Client: My target is dTDP-4-dehydrorhamnose 3,5-epimerase from Hyphomicrobiales.

Target sequence: MARFCTTDTGFDRLIQVSHPALSDRRGSLTRLFCKEELRELGFDSDIAQINLTHTAKAGTFRGFHYQVPPHSEIKMITCIRGEVQDIVIDLRAGSATYLKHFSTVLSAENERSLIVPKGFAHGFQSLCDDCEMLYFHSAMHEPSSEAGVNYKDPRLSIQLPLEISCVSERDLSFALIDSNFRGISL

Starting minibinder: MAMYDTLKNFKAIIKQFAKAKDYSGVRILYRVARRAFREYIRQNGDDEELKKLFSEFENAYLEILKQ

Consultant: The structures, and whether a substitution strengthens, weakens or preserves binding, are all computed rather than measured.

Client: Is N9S+F10L+L29V worth synthesizing if I want tighter binding?

Consultant: No, it is predicted to bind far worse. In the binder's first helix, Ser9 keeps Asn9's hydrogen bonds but loses its packing on target Gln159 and Pro161, while Leu10 loses target Leu162. In the second helix, Val29 only grazes target Val105. Thinner packing may be responsible, though no substitution is isolated.

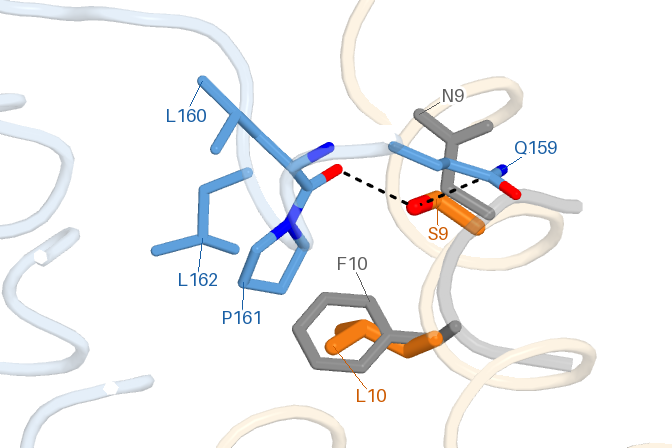
N9S+F10L near target Gln159 to Leu162, with old side chains gray, new ones orange and target residues blue. These views use one predicted model apiece and draw its polar contacts as dashes; the text goes by what most predictions agree on, which may be fewer bonds.

Client: Is T6W going to bind the target worse?

Consultant: Yes, worse in the prediction. Binder Thr6 only brushes the target's loop, whereas Trp6 packs on Leu162 and hydrogen-bonds to Pro161's backbone. These added contacts don't explain the decline.

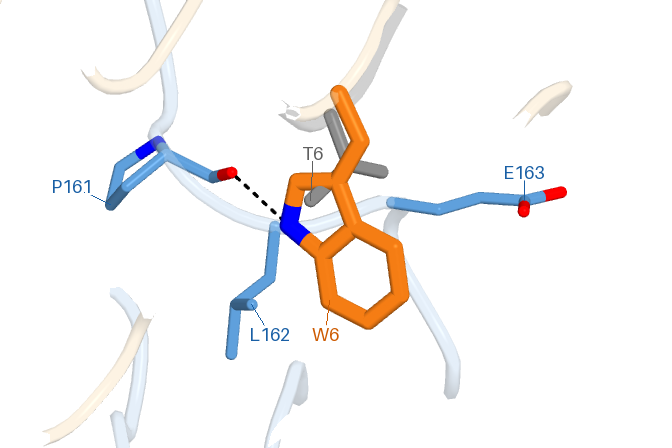
T6W beside target Pro161, Leu162 and Glu163.

Client: In which direction does F10Y push binding?

Consultant: Downward, as modelled. Both rings pack on target Pro161 and Leu162. Tyrosine's hydroxyl may be unwelcome against these nonpolar residues.

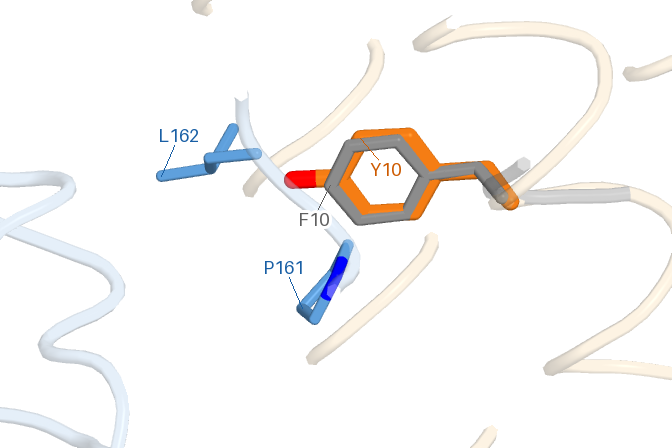
F10Y beside target Pro161 and Leu162.

Client: Is A12G+F17L+R31F+R35K worth making?

Consultant: No, expect much weaker binding, with no reliable docking. It replaces binder Phe17, which lies against the target's Ser103 to Val105 strand, and Arg31 and Arg35, which form salt bridges with target Glu109 and Glu83. Glycine may also loosen the first helix. The blame can't be divided.

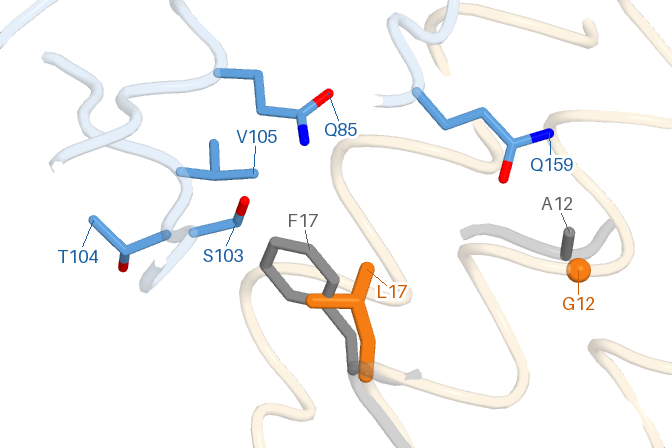
F17L+A12G overlaid on the parent's pose, near target Ser103 to Val105 and Gln159.

Client: Does R31W bind worse?

Consultant: Yes, far worse by prediction, and its placement becomes uncertain. Uncharged tryptophan cannot replace binder Arg31's salt bridge to target Glu109. That pairing probably matters, though the ring's bulk could contribute.

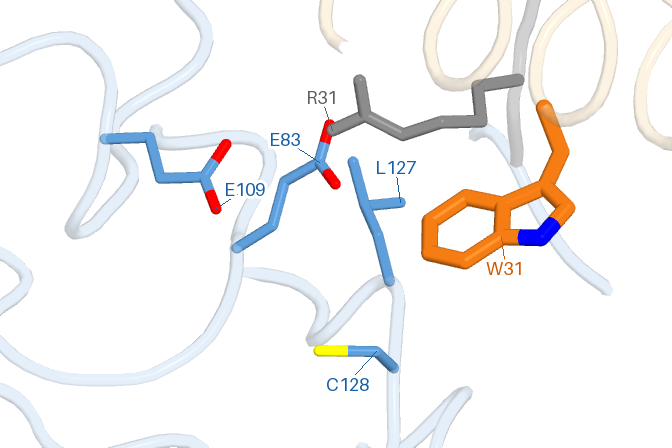
R31W near target Glu83, Glu109 and Leu127.

Client: Which way does I13V+I28R+L29Y+R31L move binding?

Consultant: Sharply downward in the model, leaving no dependable pose. Binder Ile13, which rests on target Gln159 to Pro161, shrinks. Ile28 and Leu29, both against target Val105, become charged and bulkier respectively. Losing Arg31's salt bridge might alone be enough.

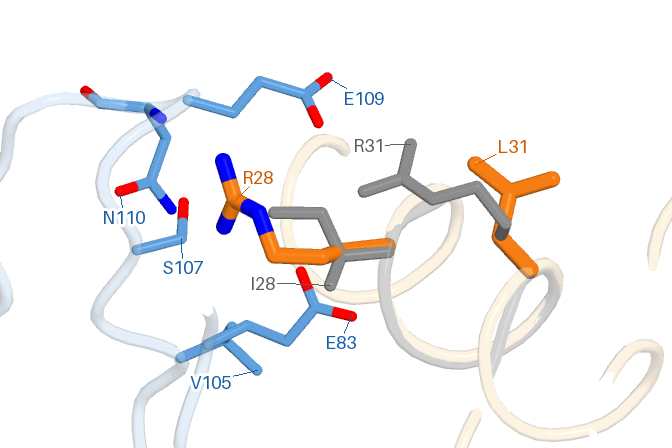
I28R+R31L superimposed on the parent's pose, near target Glu83, Val105 and Glu109.

Client: Would T6L+F17I+D22Y+I28Y be worth synthesizing?

Consultant: No, it probably binds far worse, and no convincing complex emerges. Besides enlarging binder Thr6, it removes Phe17's ring and the salt bridge from loop residue Asp22 to target Arg112. Tyrosine may also crowd Ile28's place against target Glu83, Val105 and Asn110.

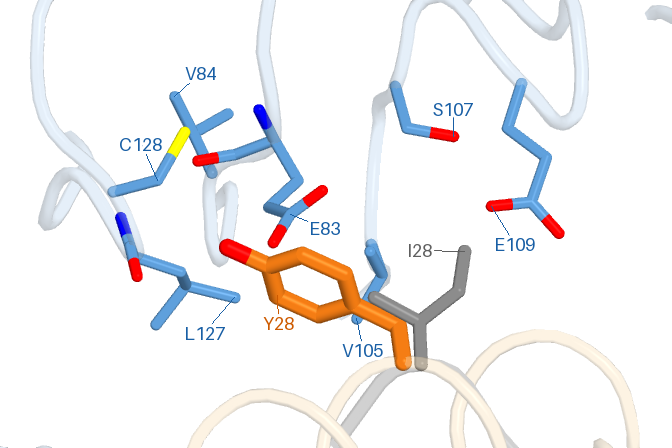
I28Y laid onto the parent's pose, near target Glu83, Val105 and Glu109.

Client: Will T6A+N9E+D22E+R31F weaken binding?

Consultant: Yes, greatly, according to the prediction, and the pose is unresolved. Binder Asn9, hydrogen-bonded to target Gln159 and Leu160's backbone, turns acidic, while Asp22 lengthens. Arg31's charge disappears again, so the other substitutions can't be judged.

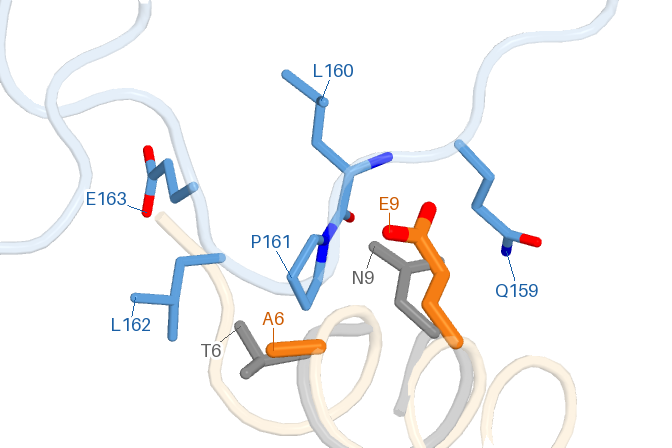
N9E+T6A overlaid on the parent's pose, beside target Gln159 to Glu163.

Client: In which direction does T6A+I13V+G25S+V32A push binding?

Consultant: Upward, as computed, so this becomes the parent sequence. In the second helix, Gly25 hardly reaches target Val105, but Ser25 packs on it and hydrogen-bonds to target Arg112. Ala6 packs on target Leu162 and Glu163, Val13 gives up Leu160, and Ala32 trades Glu83 for Leu162. Binder Asn9 loses its hydrogen bonds. Smaller side chains may let the helices settle closer, but the credit belongs to the group.

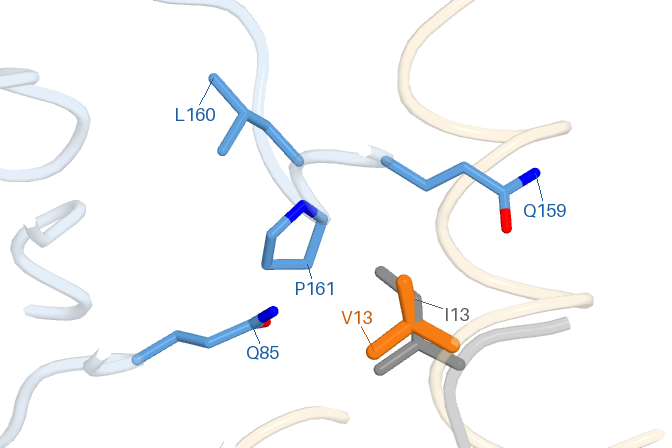
I13V near target Gln159, Leu160 and Pro161.

Client: Is F17Y worth synthesizing for tighter binding?

Consultant: Yes, likely worth it. Predicted binding improves, and it becomes the parent sequence. Binder Tyr17 still packs on target Ser103 and Thr104, and adds hydrogen bonds to Gln85, Ser103 and Thr104's backbone. Unlike at position 10, the hydroxyl finds polar partners, which plausibly explains the gain.

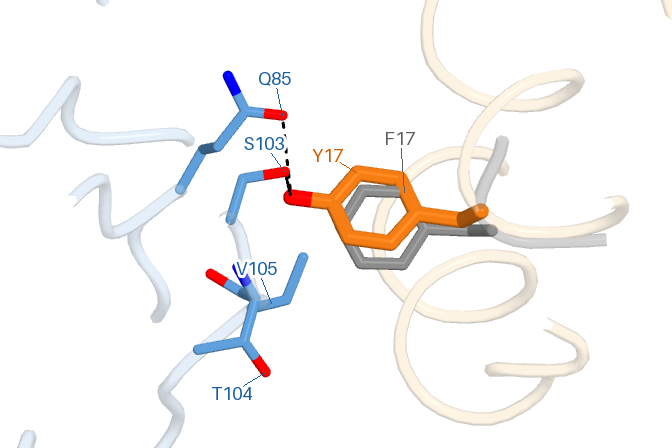
F17Y beside target Gln85 and Ser103 to Val105.

Client: Is A2G+Y17A+R35P going to bind worse?

Consultant: Yes, it is expected to. Gly2, like Ala2, just skims target Glu163. Ala17 loses tyrosine's packing and hydrogen bonds. Pro35 loses arginine's bonds to target Glu83 and Leu127's backbone, and may distort the helix. New contacts from binder Met1 apparently don't compensate.

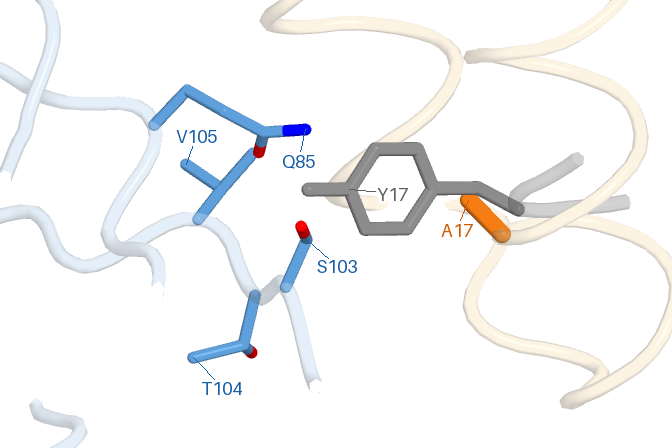
Y17A beside target Gln85 and Ser103 to Val105.

Client: Where does I28F+L29N+R31D take binding?

Consultant: Steeply downward in the prediction, with no trustworthy pose. The binder residues against target Val105 become bulkier at 28 and polar at 29. Asp31 puts a negative charge where arginine pairs with target Glu109, so repulsion is a plausible contributor.

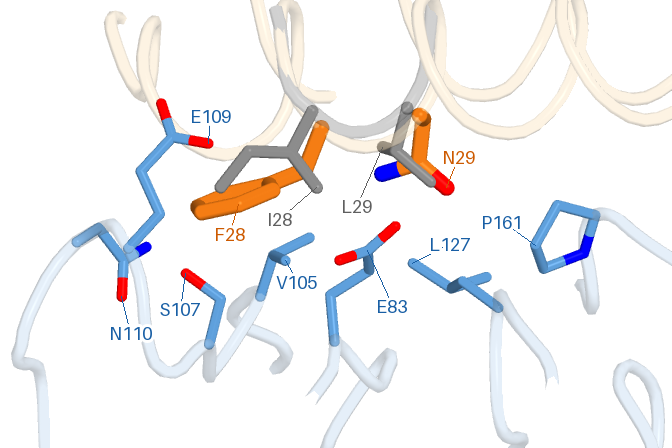
I28F+L29N superimposed on the parent's pose, near target Glu83, Val105 and Leu127.

Client: Should I synthesize F10A+A12N+L53Q for tighter binding?

Consultant: Yes, it is predicted to bind better and becomes the parent sequence. Binder Asn12 hydrogen-bonds to target Gln159, which Ala12 scarcely touches. Ala10 keeps target Pro161 but releases Leu162, which binder Ala6 now packs on. Position 53, in the third helix, stays out of steady contact. The new hydrogen bond may help, though it isn't tested alone.

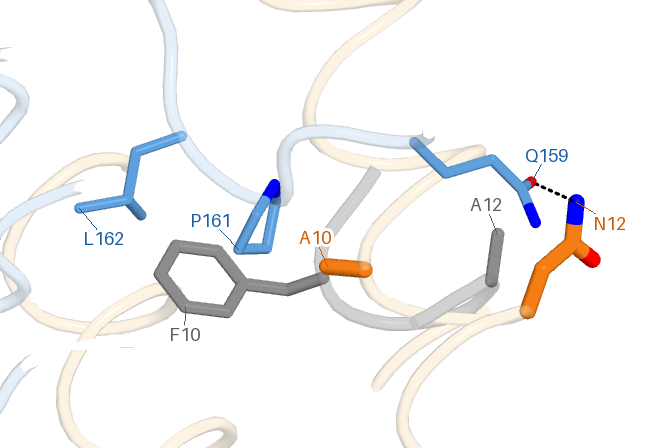
F10A+A12N near target Gln159, Pro161 and Leu162.

Client: Does L29S bind the target worse?

Consultant: No, about equally in the model, so the parent sequence keeps Leu29. Serine gives up leucine's packing on target Leu127 and Pro161, while binder Asn12 and Val13 gain packing on target Gln159. Leucine seems dispensable in this setting.

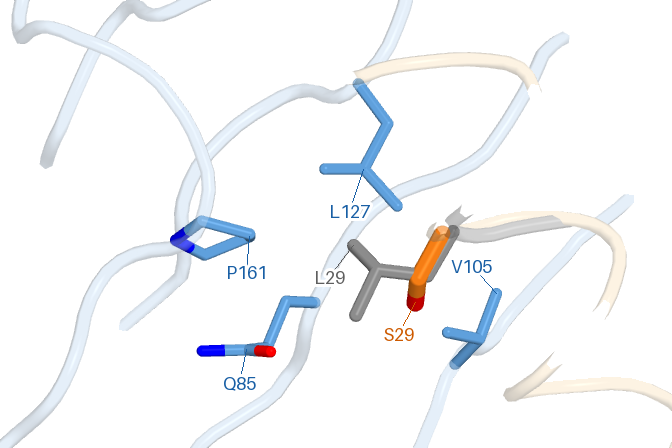
L29S near target Val105, Leu127 and Pro161.

Client: In which direction does A33Q push binding?

Consultant: Nowhere; predicted binding stays about level, and Ala33 is retained. In the second helix, alanine only grazes target Leu162, while glutamine packs on it and hydrogen-bonds to Pro161's backbone. Those contacts bring no evident benefit.

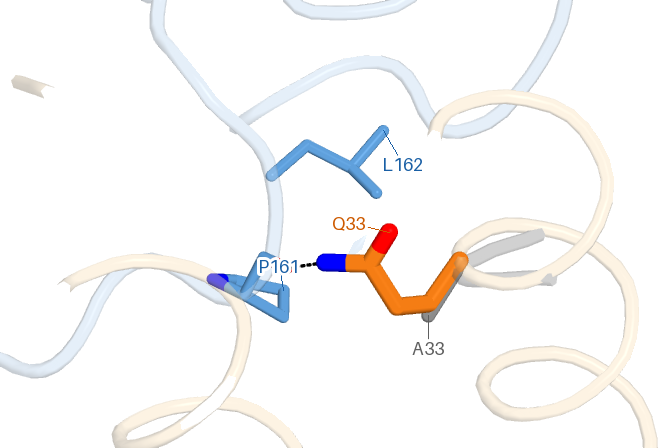
A33Q beside target Pro161 and Leu162.

Client: Which design comes out best overall?

Consultant: The one carrying T6A+F10A+A12N+I13V+F17Y+G25S+V32A+L53Q. It has a confidently modelled interface and is predicted to bind far better than the starting design.

Final sequence: MAMYDALKNAKNVIKQYAKAKDYSSVRILYRAARRAFREYIRQNGDDEELKKQFSEFENAYLEILKQ

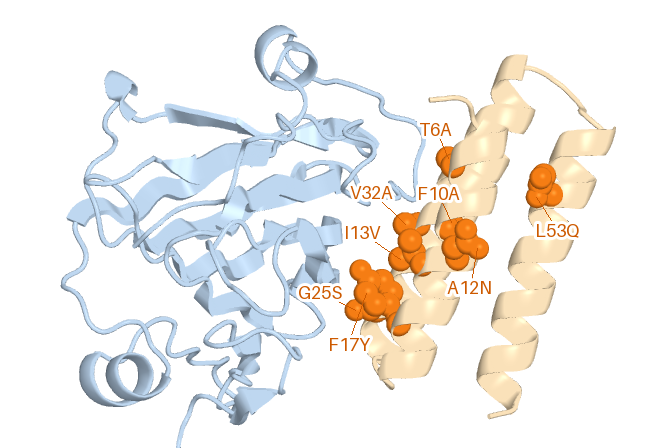
The final complex, with the target pale blue, the binder pale orange and side chains that differ from the start as orange spheres.

Client: What does this target want from a binder?

Consultant: The predictions most clearly favor tyrosine at binder position 17, for packing and hydrogen bonds around target Gln85, Ser103 and Thr104, and arginine at 31, facing target Glu109. The best design also pairs binder Arg27 with Glu109, Arg35 with Glu83 and Asp22 with Arg112. Small polar Ser24 and Ser25 reach target Asn110 and Arg112, while nonpolar Ile28 covers Val105.

Along the target's Gln159 to Leu162 loop, the predictions favor alanine at binder positions 6 and 10 and hydrogen-bonding asparagine at 9 and 12, with compact Val13 and Ala32 nearby, though none of these is tested singly. Positions 29 and 33 show some tolerance.

They argue against replacing Arg31, or placing tryptophan at 6 or tyrosine at 10. Larger residues at 28 are suspect too, though they appear only alongside other substitutions.